# Designing a minibinder for a Clostridium SseB domain protein

The target was an SseB protein N-terminal domain-containing protein from an unclassified Clostridium.

Target sequence: MKEVYNMIDSNGPVLNTRLVNAMQEMLKDNNEKTRSKMISALMGSTMLSPVVRQIAVTEEAMKQGNARFKFTMIQNDKGDKYFMAFTDWASLNKWKKEEGQQVVHMEFDDFAAIVLRKGSNMAGFVINPYGENVTIPRELIISLKKQKDERNNH

Starting minibinder sequence: MRVRKRPPLTPKERAELARKAAREAREAGASEEEVRAAVAFALSQYGGDLEILFEEDDVEEIR

A model of the two together, with the target as the first chain:
Amino acid sequence: MKEVYNMIDSNGPVLNTRLVNAMQEMLKDNNEKTRSKMISALMGSTMLSPVVRQIAVTEEAMKQGNARFKFTMIQNDKGDKYFMAFTDWASLNKWKKEEGQQVVHMEFDDFAAIVLRKGSNMAGFVINPYGENVTIPRELIISLKKQKDERNNH
Amino acid sequence: MRVRKRPPLTPKERAELARKAAREAREAGASEEEVRAAVAFALSQYGGDLEILFEEDDVEEIR
């Protein structure tokens, strides 16, 4: 079950140094090696995704893992919508400095689930939009999930 | 609140990056679907301003 955190009650530090370094390398030289290194780091990372509030319908629903979240999103000038991912609180605070800002901890599979949910028009997610601002597009998410599923099936 | 990003690629630069990403992926043995994903990933890092949505339309249930 996903829990909501804020900066004060953050359940420990959230650091993604390997991913941050890999993103910066890719931005300096966008090639297959740097993209592959960044993807490798991404697949092992847990990041912060801001939520407006957790929508909990009942205490029983929350105990069953049915808590719902209202994610803060970002869009481009064509109207493509993305979830936000932050590698750390410092990166999030470039967007907004509020101790009460709530987040959910999200792994790649969590982002893939909400981006690829049936009927969803989400274009992907953006890592550190006020920093490195690396876009993980829907087409890549689909490909990575397919590759991950194929590895598990041998 | 608006986020200005890396400058958009010129059409020539975009075509060159797309061709390079596709070639690199094919040389690594990627399927055509994986090639398209690699191109999309490479290109998506350039251009486009971003703007926070005031309230998201999606409500997601996550465990």

Every structure and every effect on binding here was predicted by computer, not measured.

## The binder's loops and termini

We began with E51L+E56Q, in the binder's long C-terminal loop. E51 made a backbone-to-backbone hydrogen bond with target Q75, and E56 lay against target K70 and F71. Judged against the start, the pair conferred no clear change in predicted binding. L51 kept the backbone bond, which needed no particular side chain, and Q56 traded its packing for a backbone bond to target F71, perhaps an even exchange. The starting sequence remained the working design.

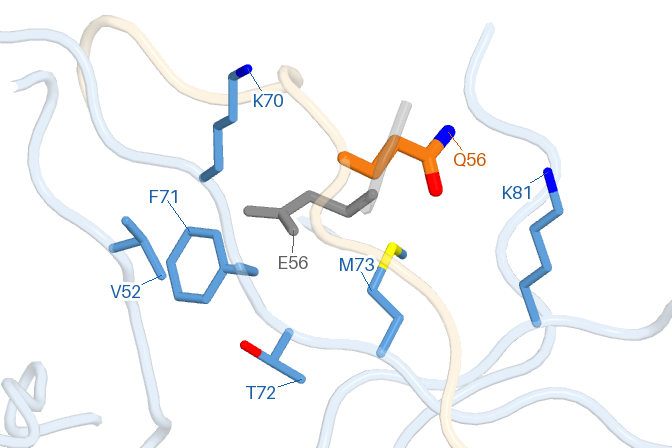
E56Q near target K70 and F71, with the old side chain gray, the new one orange and target residues blue. The close-ups each come from a single predicted structure, whose polar contacts are dashed; only those that persist from model to model count as bonds in the text.

Next came M1Q+I62D, at opposite ends of the binder. M1 touched target W95 and Y130, while I62 touched target K2, F69, F71 and M106. As a result of these substitutions, predicted affinity was gained, and both were carried forward. Q1 hydrogen-bonded to target Y130 and the W95 backbone, while D62 retained only F71. The new bonds may have outweighed the lost packing, though neither substitution was tested alone.

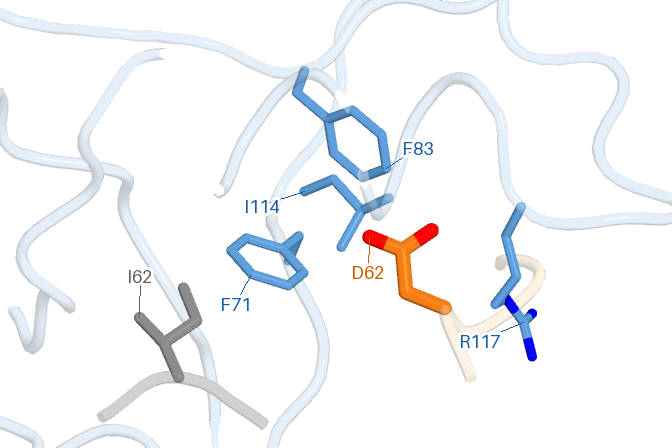
I62D near target F71 and F83, with the old binder laid onto the new pose.

In I52V+E55D, loop residue I52 had rested on target I74, M84 and W95, and E55 had no lasting contact. The prediction placed this candidate above the working design, which it replaced. V52 kept the same hydrophobic partners, and D55 formed a salt bridge with target K70. That charge pair was a plausible reason, although the smaller valine may also have contributed.

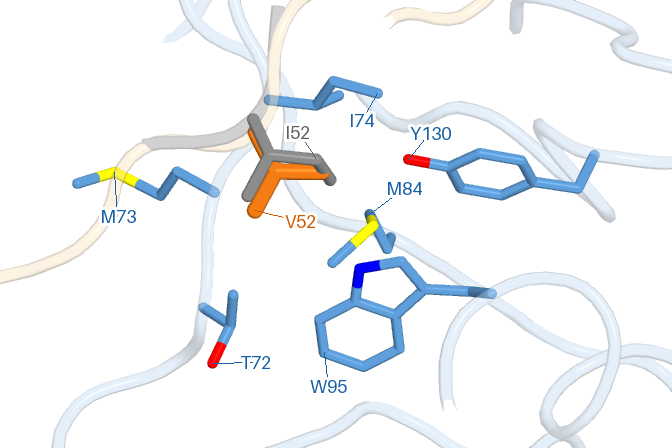
I52V among target I74, M84 and W95.

## The helices and the backbone pairing at target Q75

E34F+F41V took us to the second helix. E34 hydrogen-bonded to target Q147, and F41 sat in a largely hydrophobic pocket of target M26, R35, M38, I39, I136, P137 and L140. What the pair did, basically, was reduce predicted binding. F34 spread over target L140, S143, L144 and Q147, but V41 reached only R35, P137 and L140. Extra surface packing apparently could not repay a partly emptied pocket.

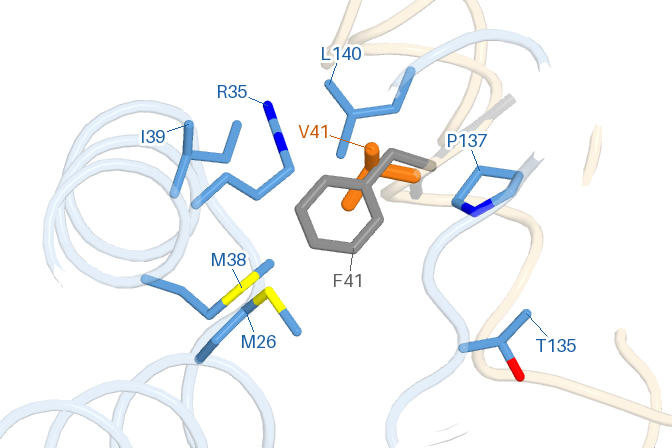
F41V with target M26, R35, M38, P137 and L140.

R36I+E51G changed R36, which formed a salt bridge from the second helix to target E139, and E51, the backbone partner of target Q75. So here was the deal with this candidate: it was predicted to bind far worse. I36 lost hold of the target. G51 kept its bond, but neighbouring V52 slipped off target I74 and M84. Both the missing charge pair and glycine's flexibility could have mattered.

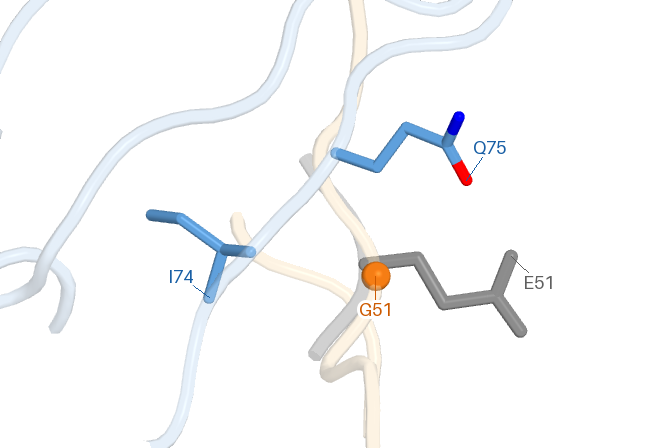
E51G beside target I74 and Q75.

With V3I+D58E we were in the loops, where V3 nestled against target I74, P129 and Y130, and D58 only grazed the target's V52. Here was what the pair did to this binder: it kept predicted affinity about unchanged, and was not adopted. I3 had the same partners as valine, and E58 had no stable partner. These conservative substitutions seemed tolerated, even though binder R6 lost its backbone contacts on the target.

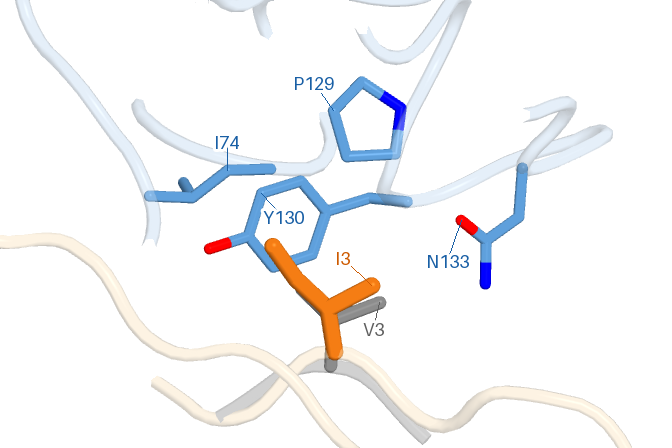
V3I against target I74, P129 and Y130.

Then came K20Y+E51A. From the first helix, K20 hydrogen-bonded to the backbone of target N30, while E51 paired with target Q75. Judged against the working design, the candidate showed greatly diminished predicted binding. Y20 merely brushed target N30 and N31, and A51 preserved the pairing. Losing the lysine's bond might have hurt, but the contacts did not explain so large a drop.

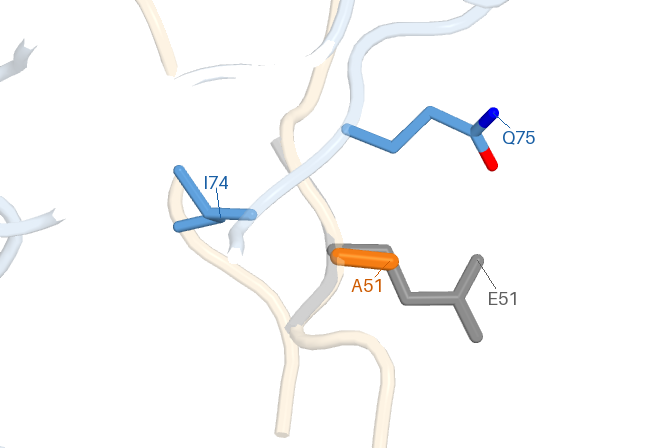
E51A beside target I74 and Q75.

K20Q+E24N+A25L lay entirely in the first helix. K20 bonded to target N30; E24 touched target N31, bonded to the E32 backbone and formed a salt bridge with R35; A25 skimmed target E32. As a result of these substitutions, much predicted affinity was lost. Q20 and N24 both disengaged, and L25 added nothing. Shorter, neutral side chains at 20 and 24 probably could not tether this helix to the target's polar surface.

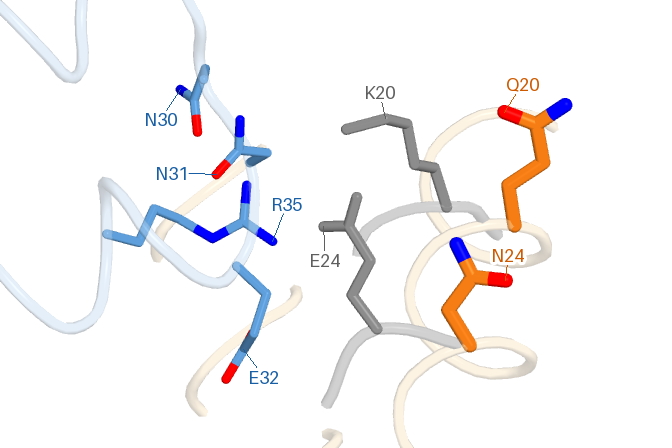
E24N+K20Q near target N30, N31, E32 and R35.

In Q1M+E51S+L53E, Q1 by now hardly reached target Y130, and E51 paired with target Q75. Loop residue L53 paired with the target M73 backbone and leaned on M73, Q75 and K81. The prediction placed this candidate below the working design. M1 met target Y130 and S51 kept its bond, but E53 swung to target W95 and Y130. Binder F54 took over the M73 pairing, and binder V52 lost its packing. A charge in place of leucine may have pushed the loop out of register.

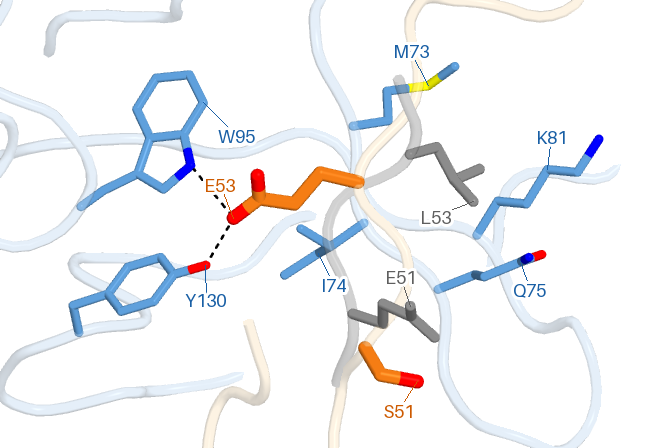
L53E+E51S with target M73, Q75, W95 and Y130.

## The target's hydrophobic pocket and its M73 strand

E33Q+F41Y+E51Y involved E33, which hydrogen-bonded from the second helix to target S143, along with F41 in the pocket and E51 opposite target Q75. Basically, the combination reduced modelled binding. Q33 and Y51 kept their bonds, but Y41 missed target I39 and I136, the binder shifted, and its N-terminal loop lost bonds to target E132 and N133. Tyrosine's hydroxyl may have been awkward in such a greasy site.

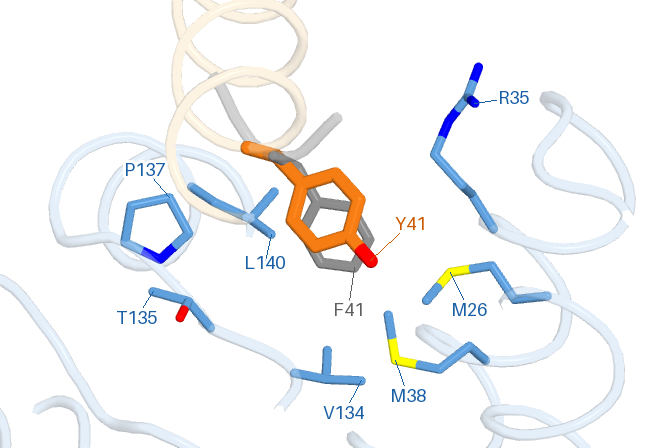
F41Y with target M26, R35, M38, P137 and L140.

A37F+L53S altered A37, which faced target L140 from the second helix, and L53, which lay on target M73, Q75 and K81. So here was the deal: this candidate was expected to bind far worse. It could not be placed reliably on the target, so there were no new contacts to interpret. Crowding at 37 and reduced hydrophobic packing at 53 were possible causes.

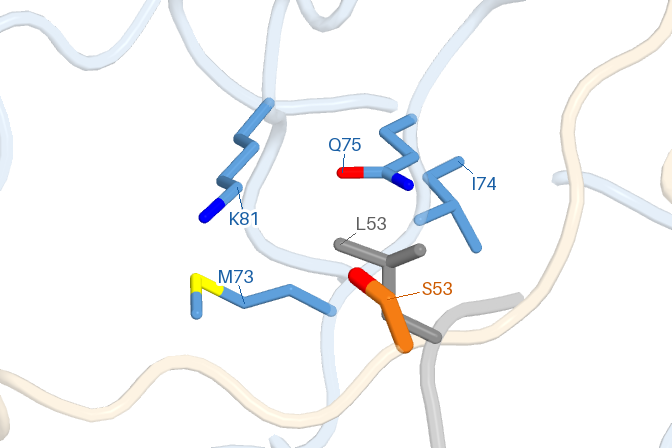
L53S with target M73, I74, Q75 and K81.

For E24F+F41W, recall that E24 engaged target N31, E32 and R35, and F41 occupied the pocket. What the pair did to this binder was lower predicted affinity sharply. F24 found no lasting partner. W41 kept most pocket contacts and bonded to the target T135 backbone, but the binder moved, and its K5 and K20 lost their hydrogen bonds. The broken salt bridge, the larger ring or both could have been responsible.

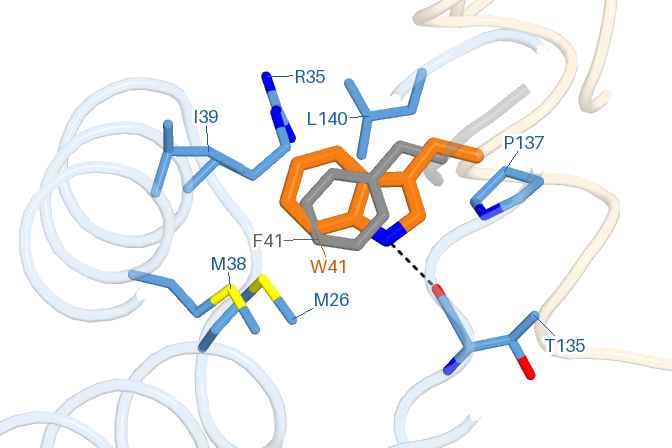
F41W with target M26, M38, I39, T135 and L140.

F41M+L53S combined substitutions at the pocket phenylalanine and at the leucine on target M73, Q75 and K81. Judged against the working design, it conferred diminished predicted binding. M41 no longer reached target I39, I136 or P137. S53 kept the backbone pairing and hydrogen-bonded to target Q75, but left K81, while binder V52 left target I74 and M84. Thinner hydrophobic packing at both sites seemed the likely cost.

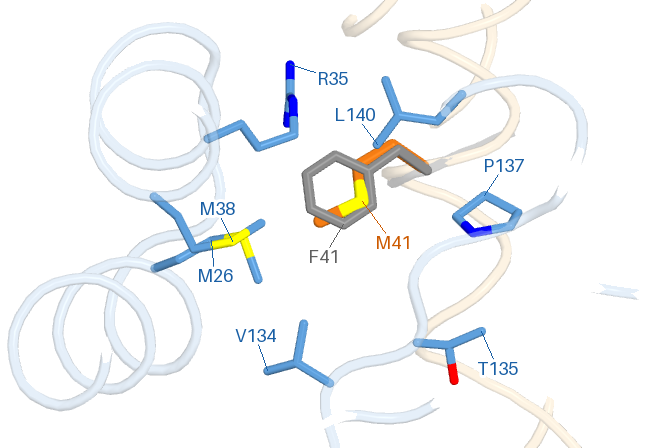
F41M with target M26, R35, M38 and L140.

In Q45D+L53P, Q45 on the second helix had touched target V134 and bonded to the T135 backbone, while L53 paired with target M73. As a result of the pair, a great deal of computed affinity was lost. D45 made only glancing contacts, and P53 held only target Q75. Proline lacks a backbone NH, and aspartate lacks glutamine's side-chain donor, so each probably removed a bond to a target strand.

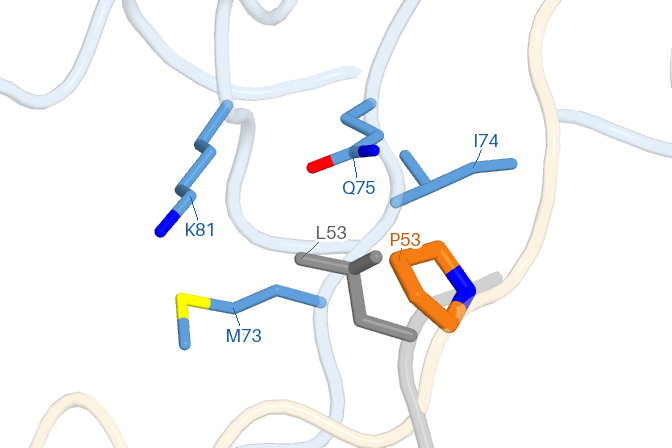
L53P with target M73, I74, Q75 and K81.

## Around target T135 and N76

K5R+F54N returned to the loops. K5 hydrogen-bonded to target N133 and T135, whereas F54 had no regular partner. The prediction placed the candidate about level with the working design, which stayed as it was. R5 kept only the bond to target T135, and N54 remained unengaged. The lysine's hold on target N133 therefore looked dispensable.

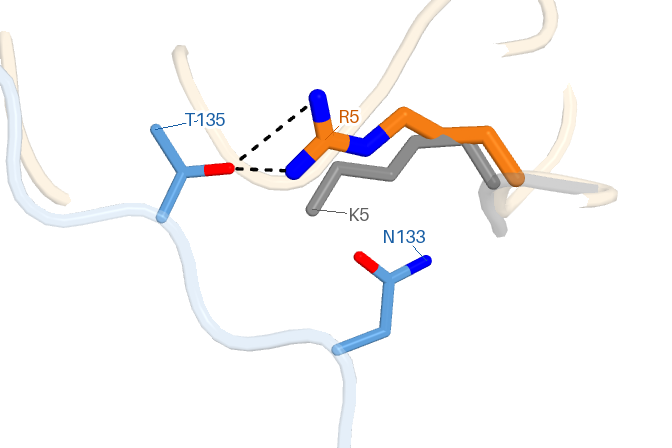
K5R beside target N133 and T135.

A37M+F41I+S44H ran along one face of the second helix. A37 touched target L140, F41 filled the pocket, and S44 bonded to the target T135 backbone while touching P137. What this did, basically, was cut predicted binding severely. No trustworthy arrangement of the complex emerged. Larger residues on either side of a branched isoleucine might have kept the helix from seating, but no contacts were available to confirm that.

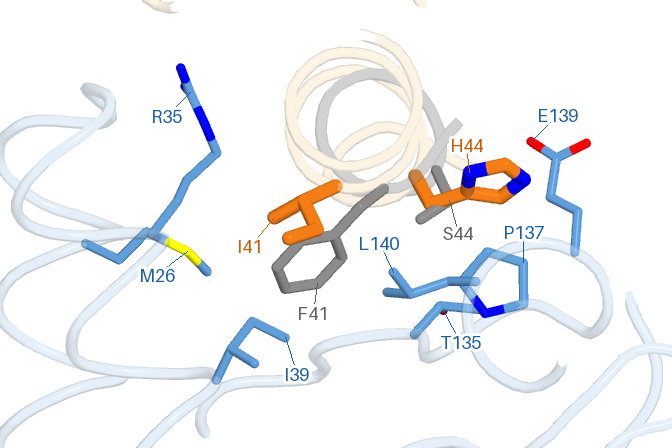
F41I+S44H with target M26, R35, T135, P137 and L140.

Then we had A15E+K20R+G48P. In the first helix, A15 made no sustained contact and K20 bonded to target N30; G48, just beyond the second helix, grazed target D77. Here was the deal with this candidate: it was predicted to bind better, and it became the working design. E15 stayed unengaged, R20 only brushed target N30, and P48 settled against target N76 and K78, with binder L50 gaining target Q75. Proline may have stiffened the loop in a useful shape, though its effect was not isolated. The bond to target N30 was evidently not essential.

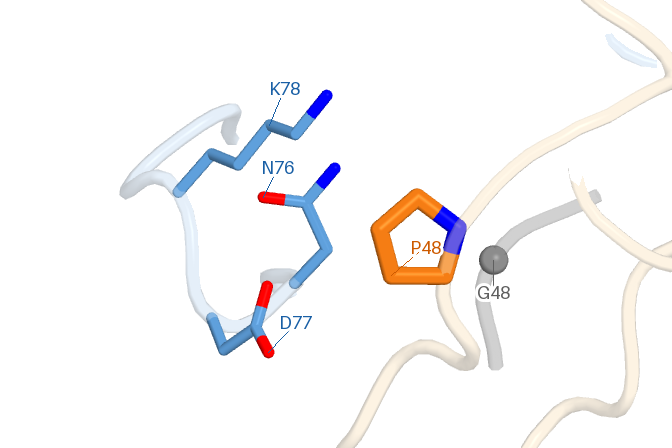
G48P beside target N76, D77 and K78.

V3P+F41L+Q45R changed V3, which rested on target I74, P129 and Y130, together with F41 in the pocket and Q45 at target T135. Here was what that did to the binder: it lowered predicted affinity greatly. Its position on the target was too uncertain to read. An underfilled pocket, a bulky arginine or a kinked N-terminal loop could each have played a part.

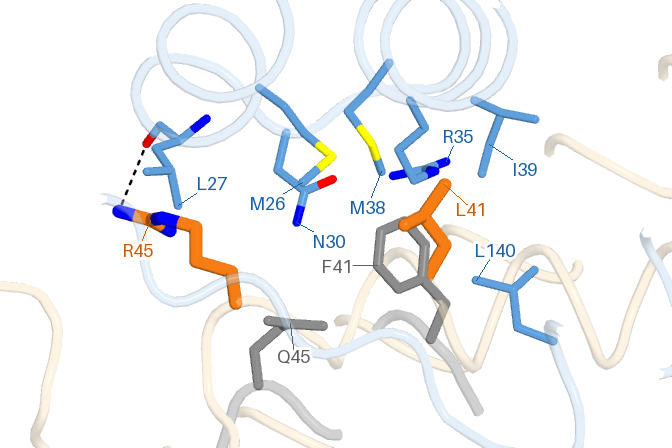
F41L+Q45R with target M26, L27, N30, R35 and M38.

## The whole interface

The best design overall carried M1Q+A15E+K20R+G48P+I52V+E55D+I62D. It was predicted to bind far better than the start, with a confidently modelled interface.

Final sequence: QRVRKRPPLTPKEREELARRAAREAREAGASEEEVRAAVAFALSQYGPDLEVLFDEDDVEEDR

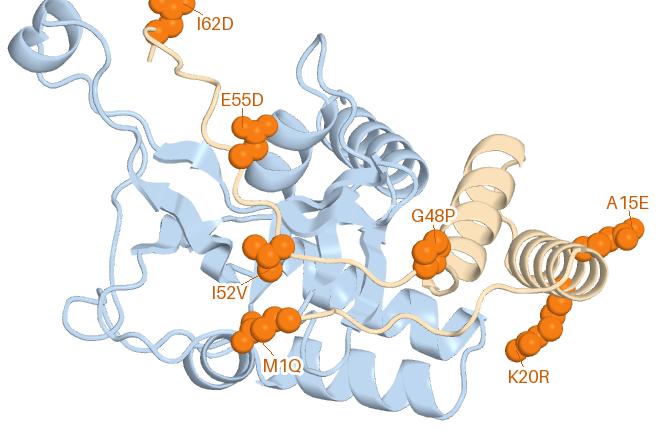
The final complex, with the target pale blue, the binder pale orange and side chains that differ from the start as orange spheres.

So what did this target want? The predictions favored phenylalanine at binder position 41, in the pocket around target M26, M38, P137 and L140. Around it they favored small residues at 37 and 44, and glutamine at 45 to donate a hydrogen bond to the target T135 backbone. They also favored complementary charges nearby, with binder E24 facing target R35 and binder R36 facing target E139.

In the long loop, the predictions favored backbone pairing from binder positions 51 and 53 to target Q75 and M73, supported by hydrophobic L50, V52 and L53. Proline at 48 and aspartate at 55 each arrived in an improved candidate. Near the N-terminus, valine or isoleucine at 3 suited the patch at target Y130, and position 5 accepted lysine or arginine.

The things to avoid were replacing binder F41, putting a polar residue or proline at 53, removing the charges at 24 or 36, and crowding the second helix at 37 or 44. Every candidate with such a substitution was predicted to bind worse, but each carried other substitutions too, so the case was strongest at 41 and 53, where different replacements kept pointing the same way.